The target is an acyl carrier protein from Paraburkholderia, possibly a single domain: MADASTVFEFIQNMIVEIKDLEPSEIQQETSIDELGLDSLDYVEIQVGVKREFGVALSPALFEKQIRTLGQLCTYIGTAAATQEA

The starting binder is a nanobody: QVQLVESGGGLAKPGGSLRLSCVATGTSYEKFIRGWYRQAPGKDRELVAEIFSSGRTKYADSVKGRFTISRDDAKNAVYLQMSDLKSEDTAVYYCNILVWELGESPSELVLYWGQGTRVTVSS

Predicted structure:
Amino acid sequence: MADASTVFEFIQNMIVEIKDLEPSEIQQETSIDELGLDSLDYVEIQVGVKREFGVALSPALFEKQIRTLGQLCTYIGTAAATQEA
Amino acid sequence: QVQLVESGGGLAKPGGSLRLSCVATGTSYEKFIRGWYRQAPGKDRELVAEIFSSGRTKYADSVKGRFTISRDDAKNAVYLQMSDLKSEDTAVYYCNILVWELGESPSELVLYWGQGTRVTVSS
């Protein structure tokens, strides 16, 4: 079972490796749009999230409710807990 | 499934212009990101430009101010207007589209690539 902070550390590590950013540049309140992710980055993130947490990402969540990394990580943690049940 | 058909590549002189086009076909998907990558001989494929479903755009630093990405959703097309071409722009240019395939469970992002169109810029 993954809580939001565990999910955040995993996502932060992925983004650090993908974008060659410093961990301090990647915070809970960081806007996903401001990270400069391209289509290859999104595929890699999806693969990692699916492998680690069993969670699929939905376009509706990116367009309607999820704007920050903290929001994304909360969604992933909640979805992972539901699927493990 | 999605098929991508690129056109518009060719030979240009430095300072010249080319316009690449990419038309996507297929059904049962929702578009998220469309764009152009390029691969020069001996190098990794690199981002050139992308346009998101929201209309936001992203460009590689090396092409900012010279290249413009645009779209025509009625034609399911994305375009790359290349101006002020340089020899370092020589590469195979690949159209791509990142989609959410409808009807999949669980839903997931799928990336499709075109076959590539060659752009050569030489003096």

The site combines the target's helical Asp33, Ser39, Leu40, Tyr42, Val43, Gln46, Lys50, Pro59, Phe62 and Glu63 with loop residues 36–38 and 56–58. Numbering is sequential, without an antibody scheme. Changed residues are always the binder's, and the partners they touch are the target's. Every structure and effect on binding here comes from computation, not experiment.

In CDR2, Glu50 hydrogen-bonds to the target's Ser39 and Arg56 forms a salt bridge with Asp33; in CDR3, Pro106 touches Ala56 and Leu111 touches Val43. Do asparagine, isoleucine, leucine and methionine in their respective places improve binding, or are they a liability? They are a large predicted liability, leaving no reliable pose. Lost polar anchors may be responsible, but no change is isolated.

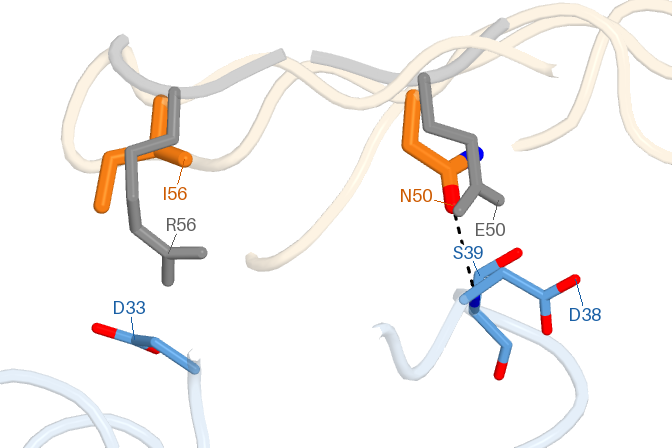
Asn50 and Ile56 appear near Asp33, Asp38 and Ser39, with old side chains gray, new ones orange and target residues blue. The close-ups each come from a single predicted structure, whose polar contacts are dashed; the text counts only contacts that most of the models share.

CDR1's Glu30 lies near the like-charged Glu63, and Phe32 rests on Tyr42. Lys58 contacts target residues 36–38 near the like-charged Lys19, while Leu102 has no steady partner. Is a variant with leucine, tryptophan, isoleucine and isoleucine, respectively, stronger than the starting design? Yes, it is predicted to be stronger, and all four carry forward. Leu30 meets Pro59, Ile58 meets Asp38, and Ile102 stays free. Trp32 spans Tyr42, Pro59 and Phe62 and hydrogen-bonds to Glu63. Broader packing and less repulsion probably contribute.

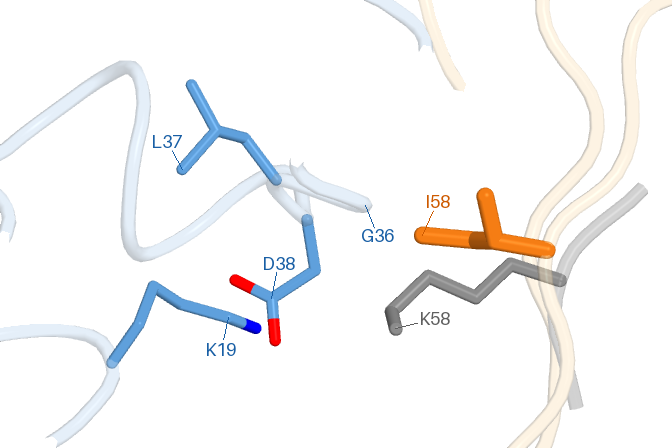
Isoleucine replaces Lys58 near the target's Lys19, Gly36, Leu37 and Asp38.

Leu111 now leans on the target's Leu40. Does glutamate in its place help or hurt? It hurts predicted binding badly, and no dependable complex emerges. Burying a charge against a hydrophobic surface is the likely cost.

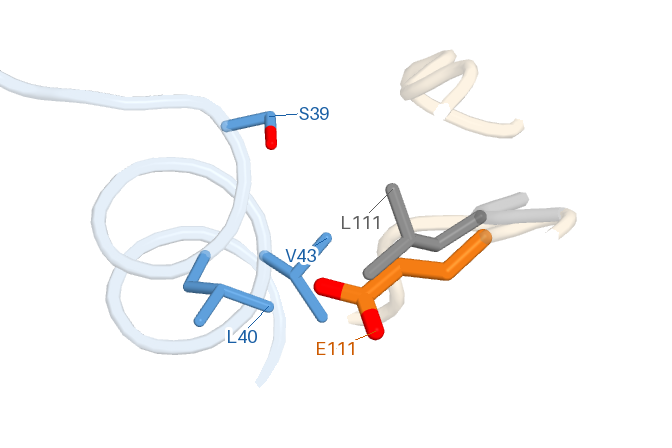
Glu111, overlaid on the earlier pose, appears with the target's Ser39, Leu40 and Val43.

CDR3's Trp100 covers Leu57, Ser58 and Pro59. Would you expect leucine there, together with glutamate in place of Leu111 beside Leu40, to help engagement? No, it should greatly hinder engagement, and the modelled pose is uncertain. Glu111 does this alone, so Leu100 cannot be judged.

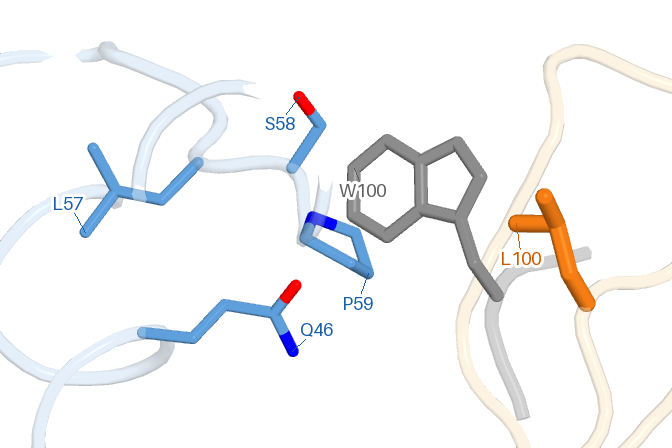
Leu100, overlaid on the earlier pose, appears with the target's Gln46, Leu57, Ser58 and Pro59.

Leu30 touches Pro59, Trp100 covers target residues 57–59, Ser107 grazes Ala56, and Leu109 contacts Tyr42, Gln46 and Pro59. Do glycine, arginine, aspartate and alanine, respectively, raise, lower or preserve binding? They lower it sharply in the prediction, with no settled arrangement. Stripping hydrophobic cover from around Pro59 is a plausible cause.

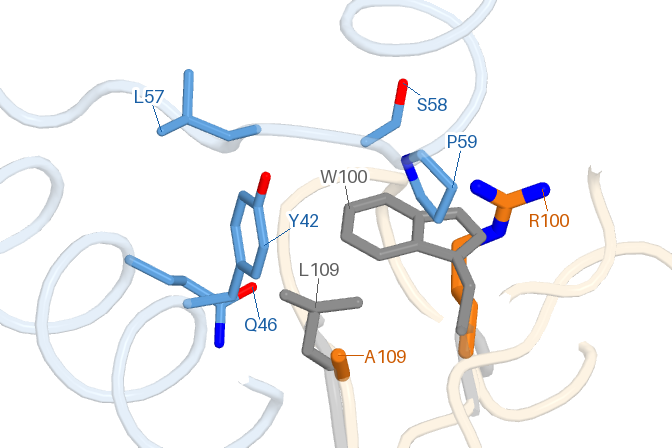
Arg100 and Ala109, overlaid on the earlier pose, appear with the target's Tyr42, Gln46 and residues 57–59.

The next step puts isoleucine in place of Leu30 (beside Pro59), arginine in place of Ser53 (hydrogen-bonded to Glu63), aspartate in place of Ile58 (against Asp38) and phenylalanine in place of Leu111 (against Leu40). Is this an improvement or a liability? It is a severe predicted liability, without a trustworthy pose. Repulsion between the new aspartate and the target's Asp38 is one suspect among several.

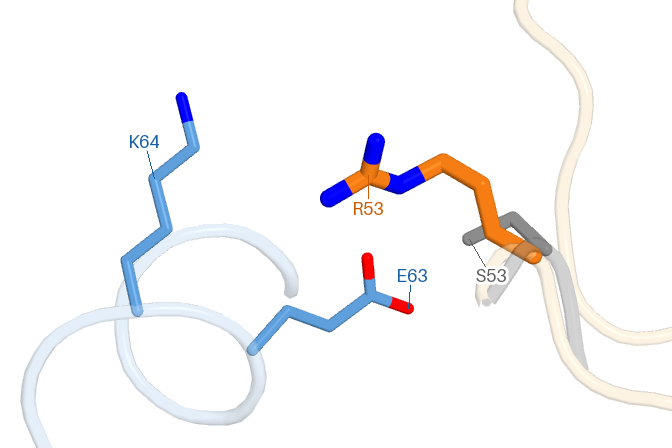
Arg53, overlaid on the earlier pose, appears with the target's Glu63 and Lys64.

CDR2's Phe52 lies against Tyr42, and Ile58 against Asp38. Is a variant with leucine and threonine, respectively, stronger than the best design so far? No, it is predicted to be far weaker and cannot be placed reliably. Both side chains shrink, which may loosen CDR2's fit.

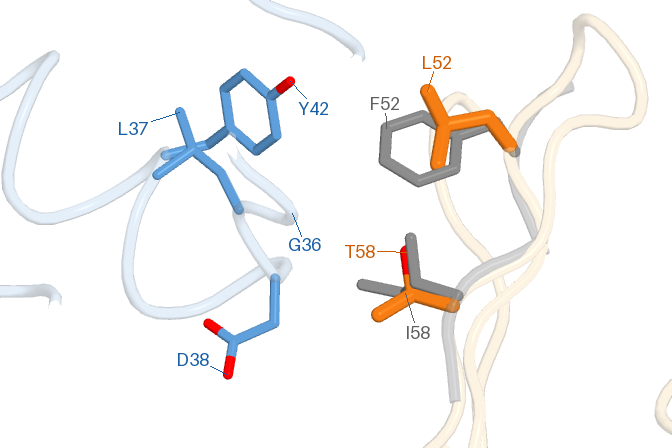
Thr58 and Leu52 appear near the target's Gly36, Leu37, Asp38 and Tyr42.

CDR3's Leu98 sits against Ser39 and Val43. Does threonine in its place help or hurt? It hurts predicted binding. Thr98 only brushes Ser39, and although the binder's Leu111 picks up Val43, the shorter, more polar side chain probably fills this space less well.

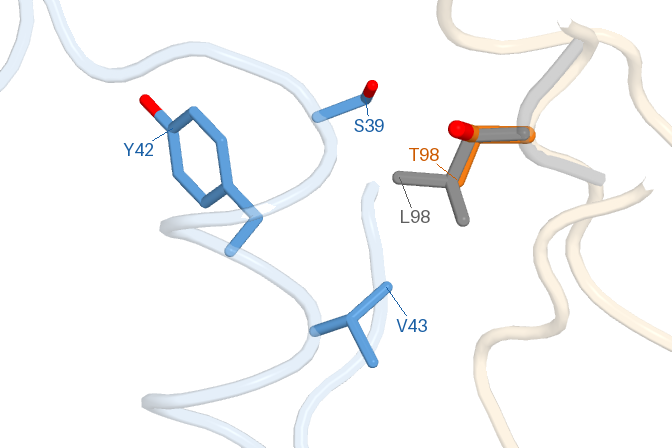
Threonine replaces Leu98 near the target's Ser39, Tyr42 and Val43.

Would you expect aspartate in place of Glu50, which hydrogen-bonds to Ser39 near Asp38, to help when paired with alanine in place of Leu98, which touches Ser39 and Val43? No, engagement should suffer greatly, and no convincing pose is found. Aspartate keeps the charge but may fall short of Ser39, while alanine offers little packing.

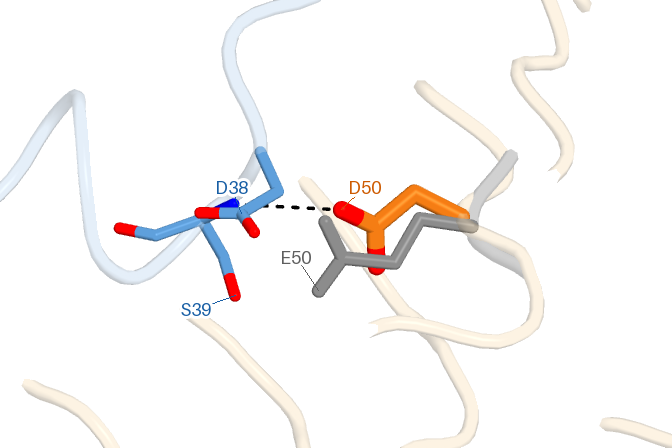
Aspartate replaces Glu50 near the target's Asp38 and Ser39.

Asn96, in CDR3, hydrogen-bonds to Ser39. Does serine in its place raise, lower or preserve binding? It raises predicted binding and is kept. Ser96 has no steady partner, but the binder's Leu111 now reaches Ser39, and its Tyr37 trades earlier hydrogen bonds for one to Ser39's backbone. The smaller residue may let its neighbours settle better.

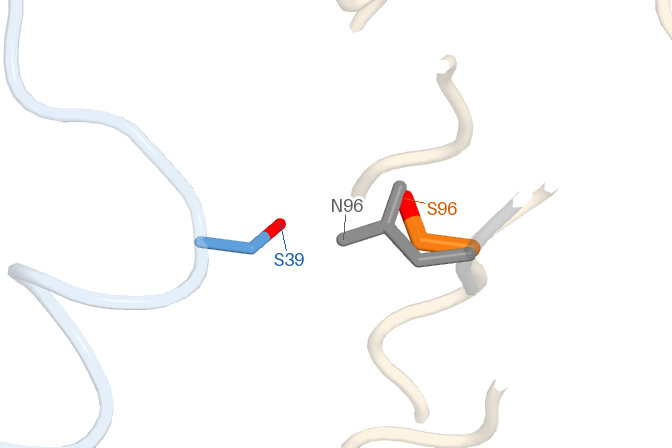
Serine replaces Asn96 near the target's Ser39.

Glu50 and Leu98 contact Ser39, Phe52 meets Tyr42, and Leu109 touches Gln46 and Pro59. Are Asp50, Phe98, Trp52 and Asn109 together an improvement or a liability? They are a major predicted liability, leaving the pose unresolved. Larger rings might crowd the target's helix, though shortening Glu50 or making position 109 polar could matter as much.

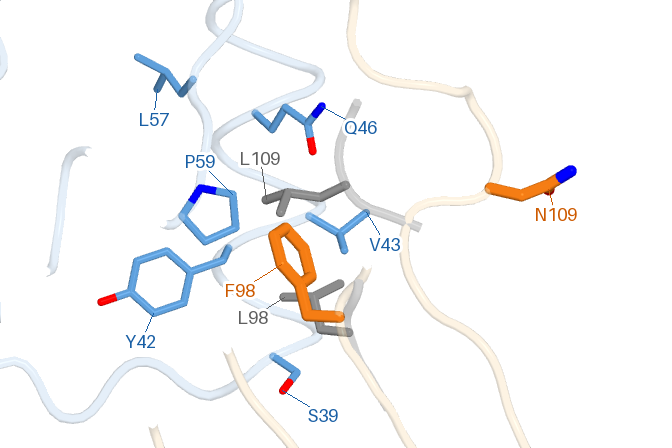
Phe98 and Asn109 appear near the target's Ser39, Tyr42, Val43, Gln46, Leu57 and Pro59.

CDR3's Glu108 forms a salt bridge with the target's Lys50. Is the variant with leucine there stronger than the best design so far? No, it is predicted to be weaker. Leu108 merely skims Gln46, and the binder's Tyr37 loses its bond to Ser39's backbone. The missing charge pair may contribute in this version of the binder.

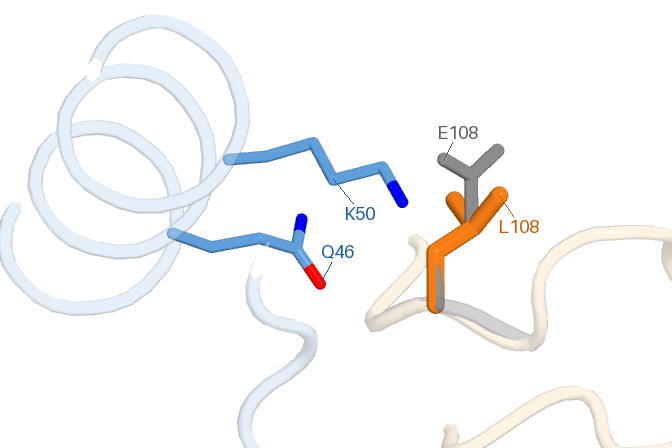
Leucine replaces Glu108 near the target's Gln46 and Lys50.

Ile33 and Phe52 both contact Tyr42, Leu98 meets Ser39, and Ser107 grazes Lys50 and Ala56. Do leucine, leucine, phenylalanine and lysine, respectively, help or hurt? They hurt heavily in the prediction, yielding no credible complex. Reshaped packing around Tyr42 and Ser39 is a possible cause.

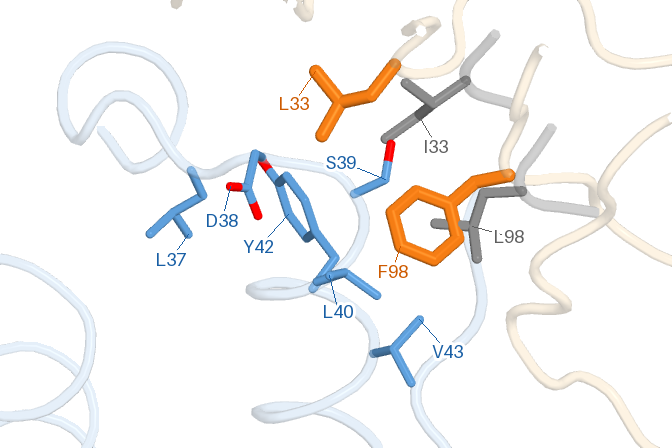
Phe98 and Leu33 appear near the target's residues 37–40, Tyr42 and Val43.

Would you expect methionine in place of Phe52, against Tyr42, to help on its own? No, it should hinder engagement greatly. Met52 leaves Tyr42 and only brushes the target's Leu37, while the binder's Trp100 loses Leu57. This isolated change suggests that phenylalanine's flat ring matters beyond simple hydrophobicity.

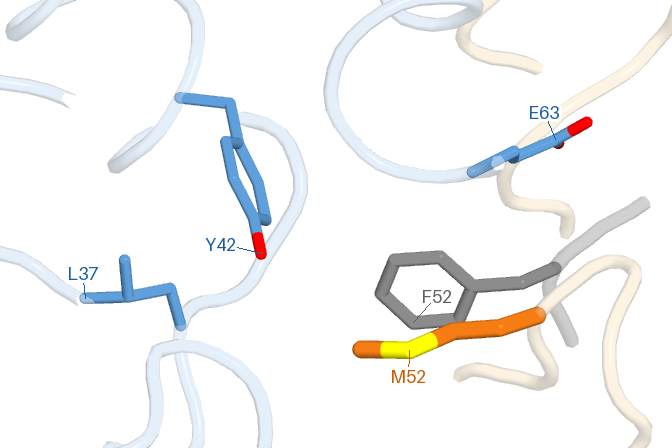
Methionine replaces Phe52 near the target's Leu37, Tyr42 and Glu63.

Trp32 spans Tyr42, Pro59, Phe62 and Glu63, while Ser107 lightly touches Lys50 and Ala56. Do leucine and valine, respectively, raise, lower or preserve binding? They lower predicted binding. Leu32 retains only Phe62, and Val107 skims Ala56 and Pro59. Losing tryptophan's breadth and its hydrogen bond to Glu63 is the likelier cause, though it is not isolated.

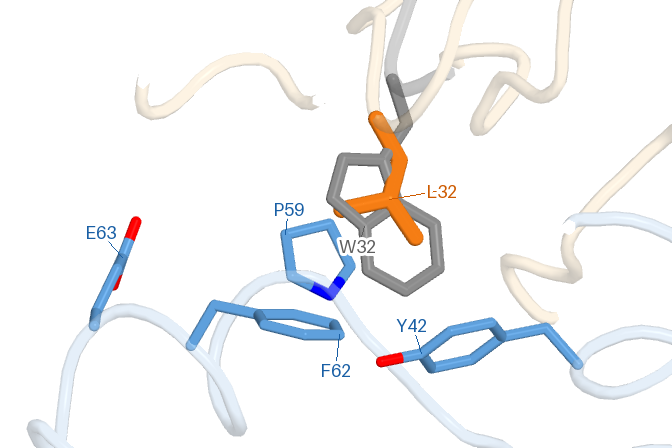
Leucine replaces Trp32 near the target's Tyr42, Pro59, Phe62 and Glu63.

Pro106 and Ser107 both graze the target's Lys50, with Ser107 also near Ala56. Do serine in place of Pro106 and lysine in place of Ser107 improve binding, or are they a liability? They improve predicted binding, and both carry forward. Ser106 has no steady partner and Lys107 keeps the same faint contacts, so the contacts do not explain the gain.

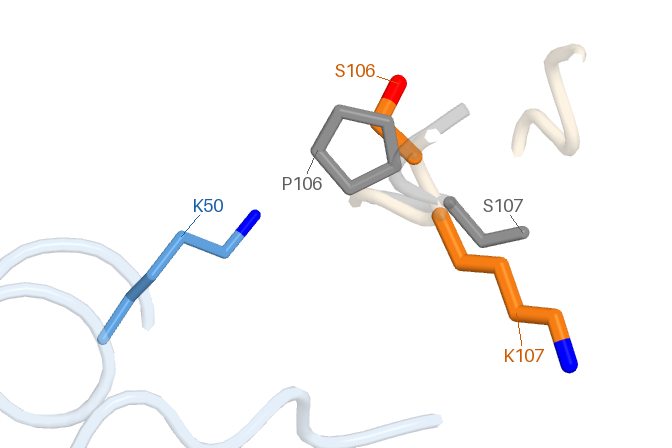
Lys107 and Ser106 appear near the target's Lys50.

With that loop altered, Glu108 still pairs with the target's Lys50. Is a variant with leucine in its place now stronger than the best design so far? No, it is predicted to be about equivalent, and Glu108 stays. Leu108 again just brushes Gln46, so the salt bridge's value seems to depend on its surroundings.

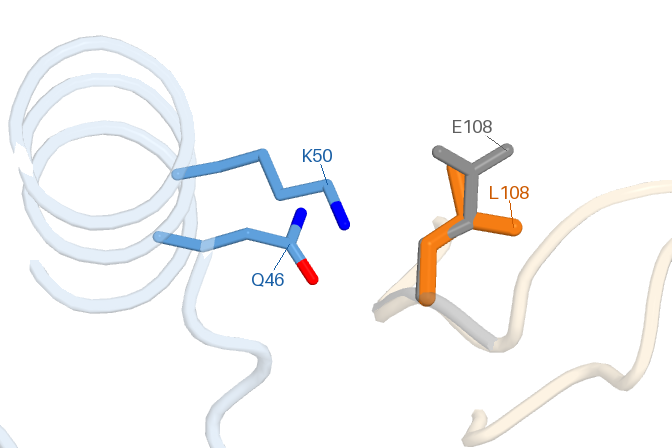
Leucine again replaces Glu108 near the target's Gln46 and Lys50.

The best design overall carries Leu30, Trp32, Ile58, Ser96, Ile102, Ser106 and Lys107, and is predicted to bind far better than the start, with a confidently modelled interface: QVQLVESGGGLAKPGGSLRLSCVATGTSYLKWIRGWYRQAPGKDRELVAEIFSSGRTIYADSVKGRFTISRDDAKNAVYLQMSDLKSEDTAVYYCSILVWEIGESSKELVLYWGQGTRVTVSS

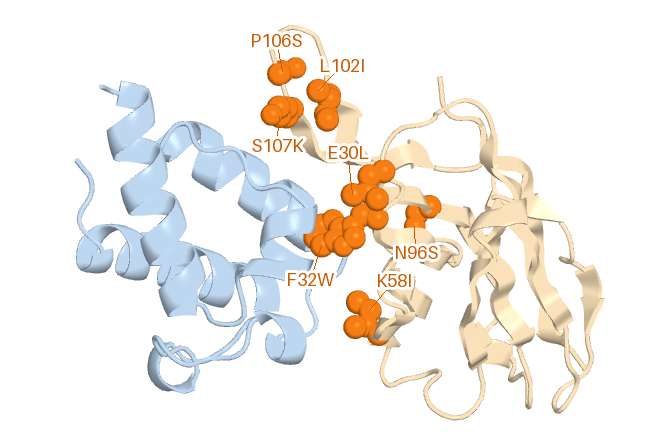
The final complex shows the target in pale blue and the binder in pale orange, with changed side chains as orange spheres.

The predictions favor broad hydrophobic cover over the target's Tyr42, Pro59 and Phe62. The binder's Phe52 has the clearest support, joined by Trp32, with Leu30, Ile33, Trp100 and Leu109 completing the patch. Around the target's Ser39 and Leu40, they favor leucines at binder positions 98 and 111 and a small serine at 96.

The favored design also keeps Glu50 hydrogen-bonded to the target's Ser39, Arg56 paired with Asp33, and an uncharged Ile58 beside Asp38, although none of these is tested alone. Glu108's pairing with the target's Lys50 appears more negotiable. The predictions argue most directly against glutamate at binder position 111, methionine in place of the ring at 52, and a shorter polar residue at 98.